# Mutations in a minibinder against Clostridium PBS lyase

The surface covered by the binder was a largely helical face of PBS lyase from Clostridium, where charged side chains lay among aliphatic and aromatic ones. The binder, a 65-residue miniprotein, met it with two helices joined by a long, acidic loop. Every structure and every verdict on binding below came from computation, not experiment.

Target sequence (possibly one domain of the protein): MKHQKGALIINIPLVTQQTGKGDIMDVDILRQELKNNNIDNAIRIIEEFGENKFYESLPYLIKCFEDTNNHKLRNTIAIALADIGDQSALKPIINALNDPKTIGKRGTLLYALGFFDYSPYIELLTNLIISGNFEESRQSLSLLEAIDINIEHEVIDECTKKINKDIKRQEEKIEFLLEAIDILESLKK

Starting binder sequence: RTKKRLYAEFIEFLEDFRERNGISYSDSDDDDDDDDASGGASSADAYRFMRLAWELVQEFLARLD

The two are predicted to dock like this:
């Protein structure tokens, strides 16, 4: 079946090159736009790099991703990294999810993460399930659900231990609030 | 192309809306001291909006497959 005996008659058009004349996609063009602070143009170029899987841009995209304080630029790069799909972008995305400068702006980072093998980072997902905002916790739960490989028992046990500890903390708070309600109701009389 | 970007745009819209309106996840309303200026949404209204918007985005993404 996979011997390709019958299929080798087909003249496969070789890879459609995205570098027509060599000046269509060029990392130096992006570098110049960012140097000149032309963020809107940089975004368009980065989107094109991702859509065309321009692997040559990968080291520069990662550097820009790590360096920028512009949330829109960072998110645009994250999507381009996900489009390219090289696993070397995983750790930069994980680091961004832990960086205080991305607080409140992590939704696109979590979405991009789903296009990589993020299974080594179940603890991060667990922390976001416990402590993330509404979107972050739902995104993290969906990422956890989508893992389709077996994970080492010790890693799972540690994560469920963290969740159980938070469950107990929440149960104690509920009990305290119920006491407050009882006290308030007693004041009606 | 557009699925990834469309989803990212929805998520970023929710994040921007939350920031511009000072919305929190707390079920308790921020009391009036946060909203002496008119136009602020209560915490309960903000939570319901975010939940509905999130559910809409998930439904939309499912239809793009």
């Amino acid at each position: 079946m996979k011997h390709q005996k019958g299929a080798l008659i087909i003249n496969i058009p070789l890879v459609t090159q995205q570098t027509g004349k060599g000046d269509i996609m060029d990392v130096d063009i992006l570098r110049q736009e960012l140097k000149n602070n032309n963020i809107d143009n940089a975004i368009r170029i980065i989107e094109e790099f991702g859509e065309n899987k321009f692997y040559e841009s990968l080291p520069y995209l990662i550097k820009c991703f790590e360096d920028t304080n512009n949330h829109k630029l960072r998110n645009t790069i994250a999507i381009a990294l996900a489009d390219i799909g090289d696993q070397s972008a995983l750790k930069p995305i994980i680091n961004a999810l832990n960086d205080p400068k991305t607080i409140g702006k992590r939704g696109t980072l979590l979405y991009a993460l789903g296009f990589f093998d993020y299974s080594p980072y179940i603890e991060l997902l667990t922390n976001l399930i416990i402590s993330g905002n509404f979107e972050e916790s739902r995104q993290s739960l969906s990422l956890l659900e989508a893992i389709d490989i077996n994970i080492e028992h010790e890693v799972i046990d540690e994560c469920t231990k963290k969740i159980n500890k938070d469950i107990k903390r929440q149960e104690e708070k509920i009990e305290f609030l119920l006491e407050a309600i009882d006290i308030l109701e007693s004041l009606k009389k | 192309r557009t699925k990834k970007r469309l989803y990212a745009e929805f998520i970023e819209f929710l994040e921007d809306f939350r920031e511009r309106n000072g919305i929190s996840y707390s079920d308790s309303d921020d009391d009036d001291d946060d909203d002496d200026a008119s136009g602020g949404a209560s915490s309960a209204d903000a939570y319901r909006f975010m939940r509905l918007a999130w559910e809409l985005v998930q439904e939309f993404l499912a239809r793009l497959d």

Each trial was made on the best design so far, called the baseline, and compared with it. Mutations always refer to the binder.

## The first helix and its target partners

In trial 1, A8Y was computed to be strongly unfavorable. Ala8, in the binder's first helix, had rested against target Ile79 and Thr108, whereas the tyrosine variant could not be placed reliably. A rigid aromatic ring was probably too bulky for this site.

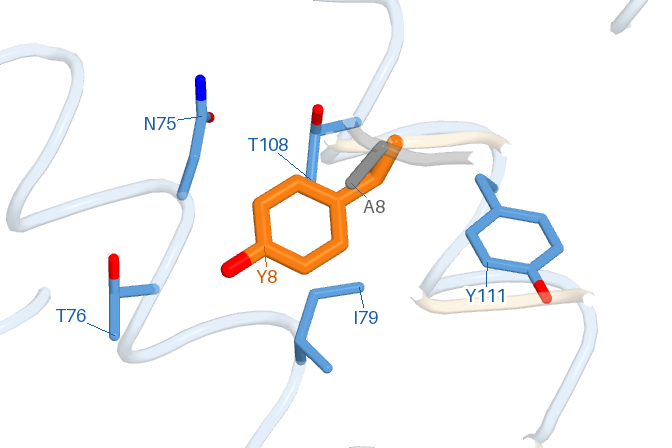
A8Y overlaid on the earlier pose near target Asn75, Thr76, Ile79, Thr108 and Tyr111, with the old side chain gray, the new one orange and target residues blue. Each close-up shows one of several predicted models, with close polar atoms joined by dashes; the text follows the consensus of the predictions, so the two can differ.

Trial 2 paired K4L with E19D and was computed to be unfavorable. Binder Lys4 had lain along target Ile79, Ala82, Tyr111 and Phe115 and formed a salt bridge with Asp83. Leucine kept much of the hydrophobic contact but lost Ala82 and Asp83, while binder Asp19 preserved the salt bridge to target Lys105. The loss at position 4 seemed the likelier cause, although it was not isolated.

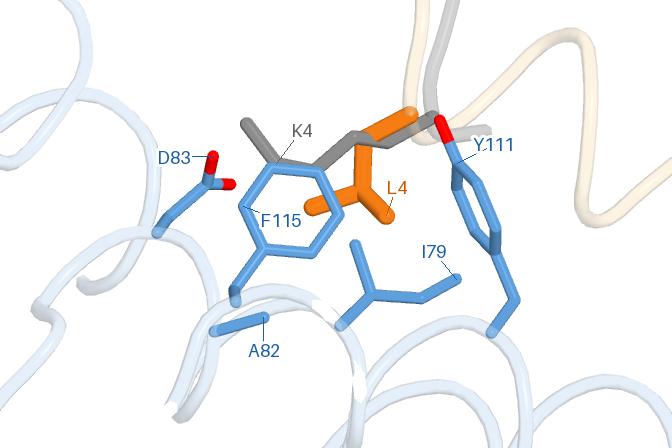
K4L beside target Ile79, Ala82, Asp83, Tyr111 and Phe115.

The combination of L14R and R18N in trial 3 was also computed to be unfavorable. Binder position 14 only grazed target Glu135 with either side chain, but the short, neutral Asn18 gave up arginine's salt bridge to that residue. The binder's second helix also lost packing against target Phe134.

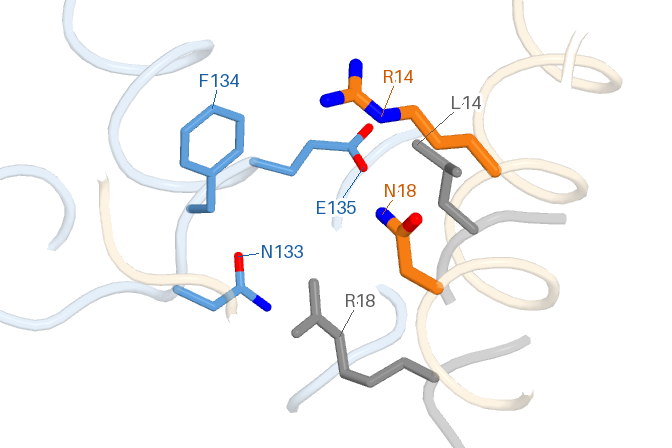
R18N and L14R near target Asn133, Phe134 and Glu135.

For K4L with A8K, in trial 4, the computed effect was strongly unfavorable. The pair replaced both binder residues flanking target Ile79, and no dependable pose remained. Losing the bridge to target Asp83 and placing a charge against a partly nonpolar surface may both have contributed.

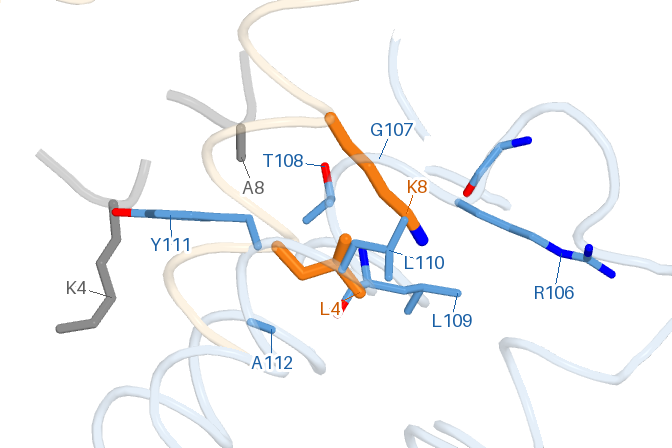
K4L and A8K overlaid on the earlier pose, with the target stretch from Lys105 to Ala112.

Trial 5, E12R alone, was computed to be highly unfavorable. Binder Glu12 had formed a salt bridge with target Lys72 and hydrogen bonds with Asn75 and Thr108. The arginine variant had no reliable placement, plausibly because it set a positive charge against the lysine.

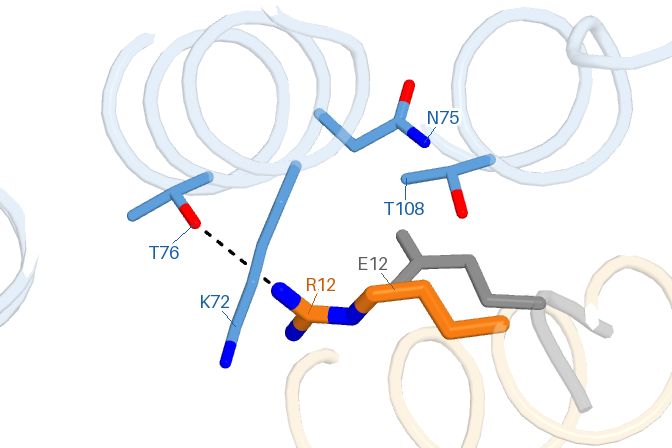
E12R with target Lys72, Asn75, Thr76 and Thr108.

At the same position, E12L in trial 6 was computed to be unfavorable, though less severely. The pose again became uncertain. Leucine could offer neither the salt bridge nor the hydrogen bonds, which suggested that the carboxylate itself was useful.

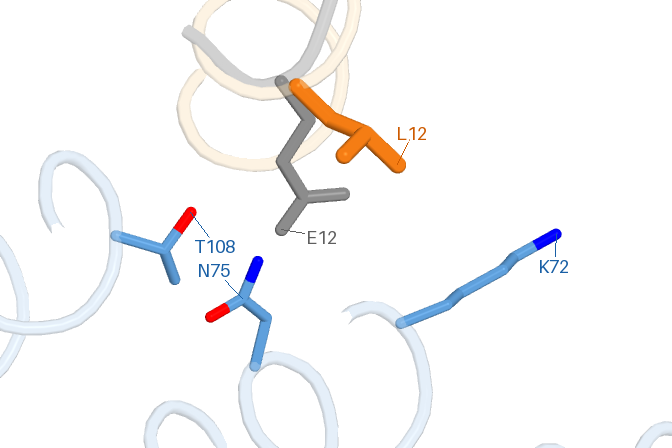
E12L with target Lys72, Asn75 and Thr108.

Trial 7 combined K4M and E15H, with a strongly unfavorable computed result and no trustworthy pose. Methionine resembled lysine in length but had no charge for target Asp83. Binder Glu15 had accepted hydrogen bonds from the backbone of target Arg106 and Gly107, an arrangement that a histidine ring might not reproduce.

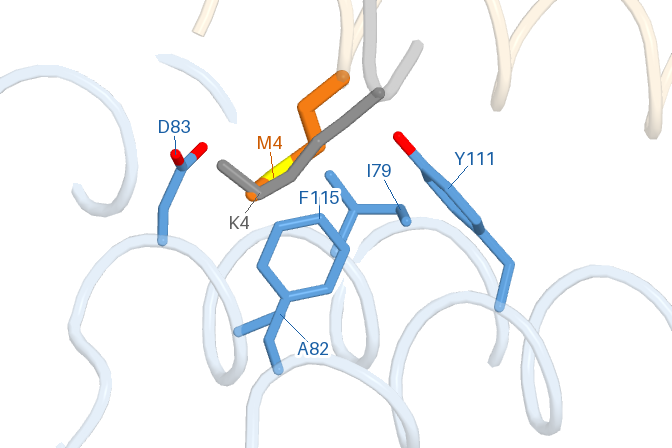
K4M beside target Ile79, Ala82, Asp83, Tyr111 and Phe115.

## The second helix and the edges of the site

In trial 8, R48E was computed to be favorable, and it entered the baseline. Binder position 48, in the second helix, made no persistent target contact before or after. Elsewhere, binder loop residue Asp29 gained a salt bridge with target Arg169, binder Arg51 was no longer close to the like-charged target Arg138, and binder Tyr25 lost its packing on target Asn133. The benefit may have been electrostatic, but it was indirect.

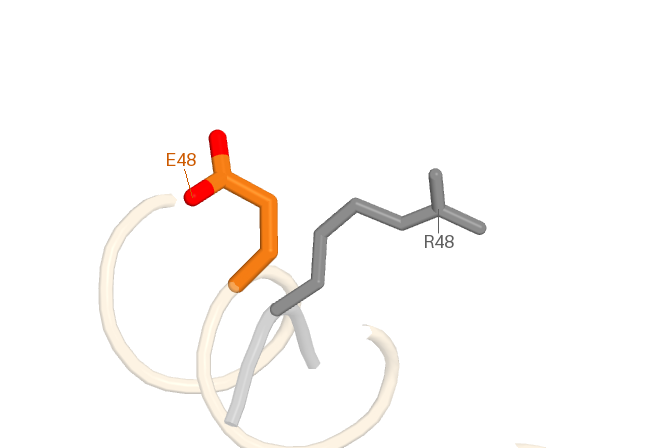
R48E, with no target residue close enough to be drawn.

Together, R5A, D16E and E19Y in trial 9 were computed to be strongly unfavorable. Binder Arg5 had paired with target Glu47, and binder Asp16 and Glu19 with target Lys105. None of the replacements held a lasting contact, even the still acidic Glu16. Ion pairs at both ends of the first helix thus disappeared together, and their separate importance remained unknown.

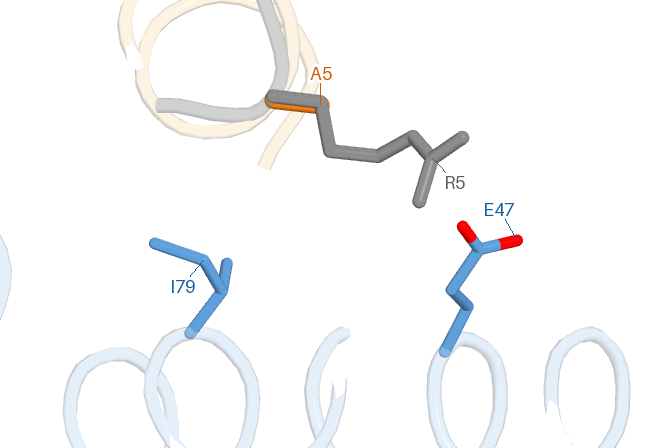
R5A near target Glu47 and Ile79.

Trial 10 introduced Y7I, R18N and D29N, a set computed to be unfavorable. Binder Ile7 still lay against target Tyr111, as the tyrosine had. The new asparagines, however, lost the salt bridges from binder position 18 to target Glu135 and from position 29 to target Arg169. As in trial 3, removing Arg18 coincided with less packing on target Phe134.

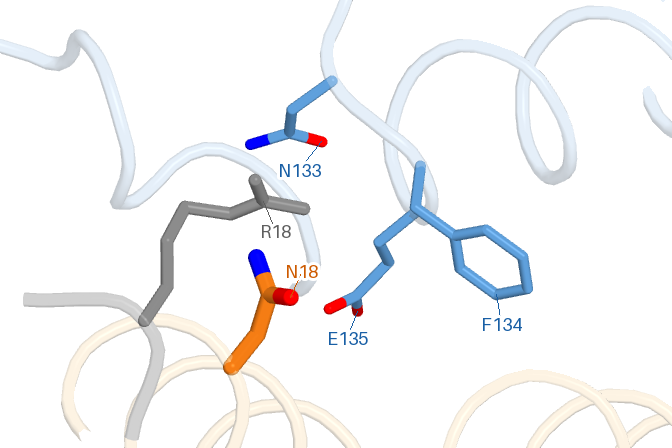
R18N near target Asn133, Phe134 and Glu135.

## The loop and the polar contacts of the first helix

The computed outcome of E12I, Y25L and D27E in trial 11 was strongly unfavorable. In the binder's loop, Tyr25 had brushed target Gly132 and Asn133, and Asp27 had shared a backbone hydrogen bond with Gly132. The variant could not be positioned with confidence, consistent with the earlier removals of Glu12, although the loop mutations may have added to the effect.

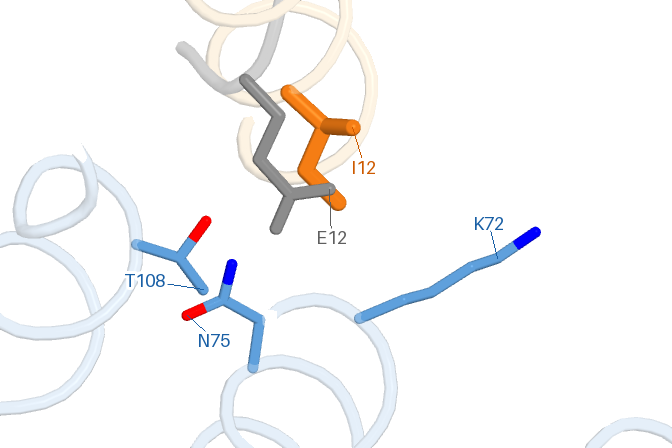
E12I with target Lys72, Asn75 and Thr108.

Trial 12, K4L with E15Q, was computed to be unfavorable. Binder Gln15 kept the hydrogen bonds to the backbone of target Arg106 and Gly107 and removed a negative charge from beside target Glu135. Binder Leu4 retained only target Ile79 and Tyr111. As in trial 2, binder Ala8 lost contact with target Thr108 and binder Glu12 lost packing on target Asn75, suggesting that Lys4 helped seat the helix.

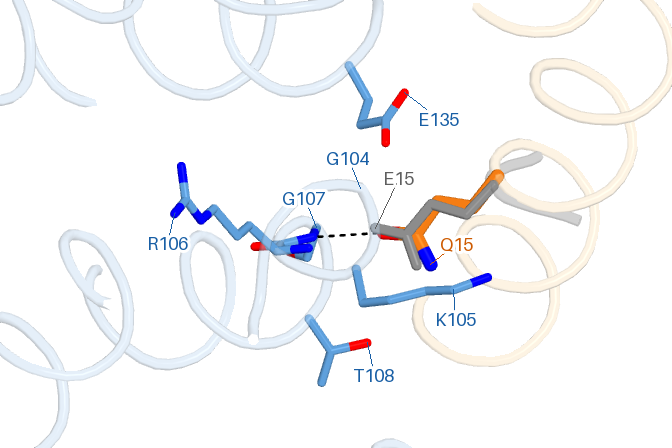
E15Q beside the target stretch from Gly104 to Thr108 and Glu135.

When E12L was combined with S28F in trial 13, the result was computed to be strongly unfavorable. Binder Leu12 merely skimmed target Lys72, Asn75 and Lys105, with none of glutamate's polar bonds. Binder Phe28, replacing a loop serine without a regular partner, made only slight contact with target Gln170 and Lys173, and the neighboring Asp29 lost its salt bridge.

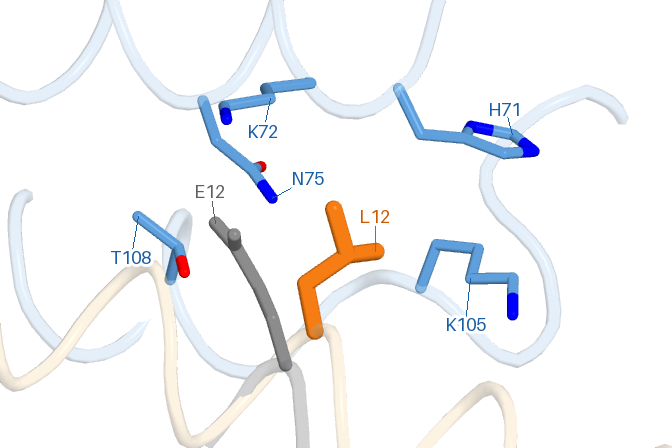
E12L with target His71, Lys72, Asn75, Lys105 and Thr108.

## The binder's tip, loop and helical faces

R1Y and S26T, in trial 14, were computed to be roughly neutral and were not kept. Binder position 1 lost its packing against target Glu51, and position 26 its faint contact with target Ser131, Gly132 and Asn133. Other contacts came and went, including a new salt bridge from binder Glu9 to target Lys72. Both positions appeared peripheral.

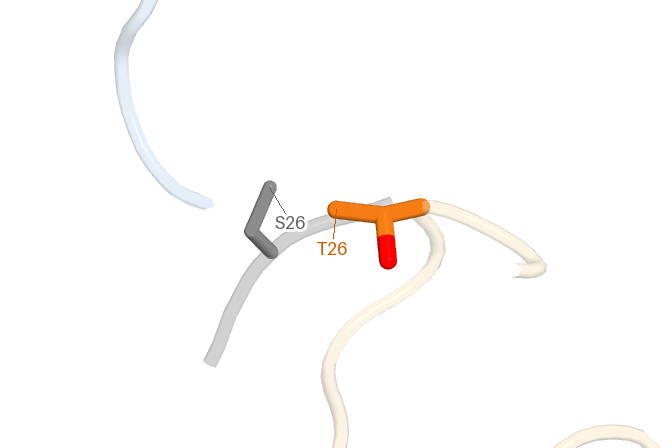
S26T with the old binder overlaid on the new pose and no target residue close enough to be drawn.

In trial 15, A8Q, S26E and R51E were computed to be favorable, and all were carried forward. Binder Gln8 kept alanine's contacts with target Ile79 and Thr108, reached Asn75 and formed a hydrogen bond with Thr76. The site therefore had room for a flexible, neutral amide, despite the results with tyrosine and lysine. Binder Glu51 stayed against target Phe134 and gained a salt bridge with Arg138, while binder Glu26 had no stable partner. Binder Glu12 lost its hydrogen bond to target Thr108, and binder Asp29 its salt bridge. The new polar bonds plausibly outweighed these losses, but no mutation was tested alone.

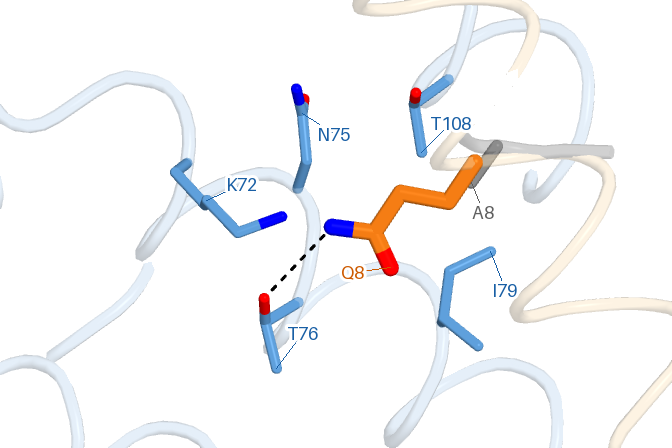
A8Q among target Lys72, Asn75, Thr76, Ile79 and Thr108.

Trial 16 paired Y25D with V57F; it was computed to be favorable and became the baseline. Binder Tyr25 had packed against target Gly132 and Asn133, whereas aspartate only grazed Asn133. Binder position 57, in the second helix, held no lasting target contact in either form. Binder Ile11 gained packing on target Thr108 and Glu135, while binder Trp54 lost Glu135. The contacts at the mutated sites did not explain the gain.

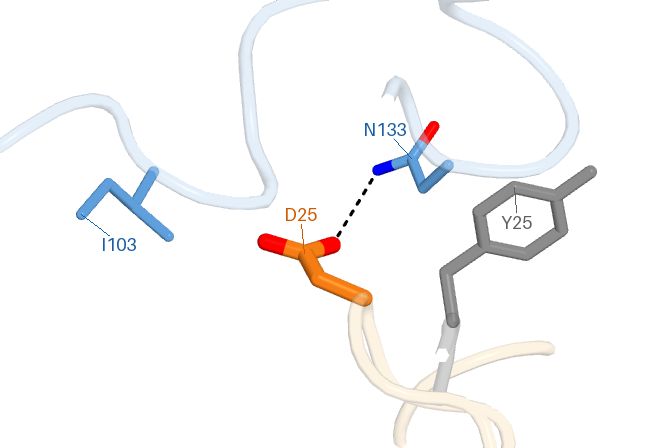
Y25D near target Ile103 and Asn133, with the old binder overlaid on the new pose.

## The resulting interface

The best design was that of trial 16, carrying A8Q, Y25D, S26E, R48E, R51E and V57F. It was computed to be far more favorable than the start, with a confidently predicted interface.

Final binder sequence: RTKKRLYQEFIEFLEDFRERNGISDEDSDDDDDDDDASGGASSADAYEFMELAWELFQEFLARLD

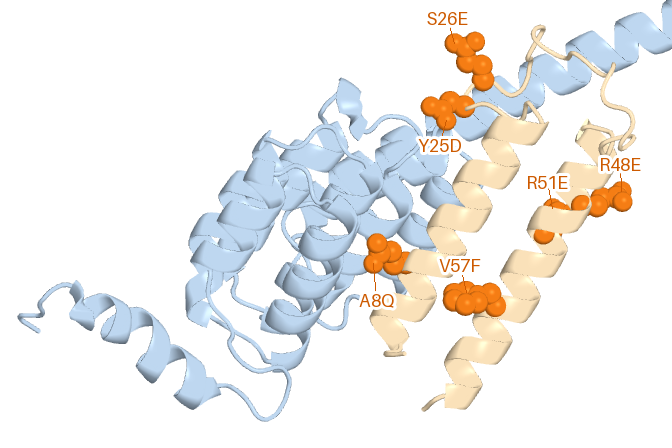
The whole final complex, with the target pale blue, the binder pale orange and side chains that differ from the start as orange spheres.

The predictions favored a first helix with matching charges and hydrogen bonds along its length. The clearest preference was for binder Glu12, facing target Lys72 and Asn75. Binder Lys4 suited the hydrophobic patch around target Ile79 and Tyr111 while reaching Asp83, and position 8 accommodated alanine or a glutamine bonded to target Thr76. Evidence from combined mutations also supported keeping binder Arg5 for target Glu47, Arg18 for target Glu135, an acid at position 19 for target Lys105, and a hydrogen-bond acceptor at position 15 for the target backbone.

On the second helix, the favored design surrounded target Phe134 with binder Tyr47, Met50 and Trp54, none of which was varied, and placed glutamates at binder positions 48 and 51, the latter paired with target Arg138. The predictions argued against basic or aliphatic residues at binder position 12 and tyrosine at position 8, and, less directly, against lysine at position 8 and uncharged replacements for Lys4 or Arg18.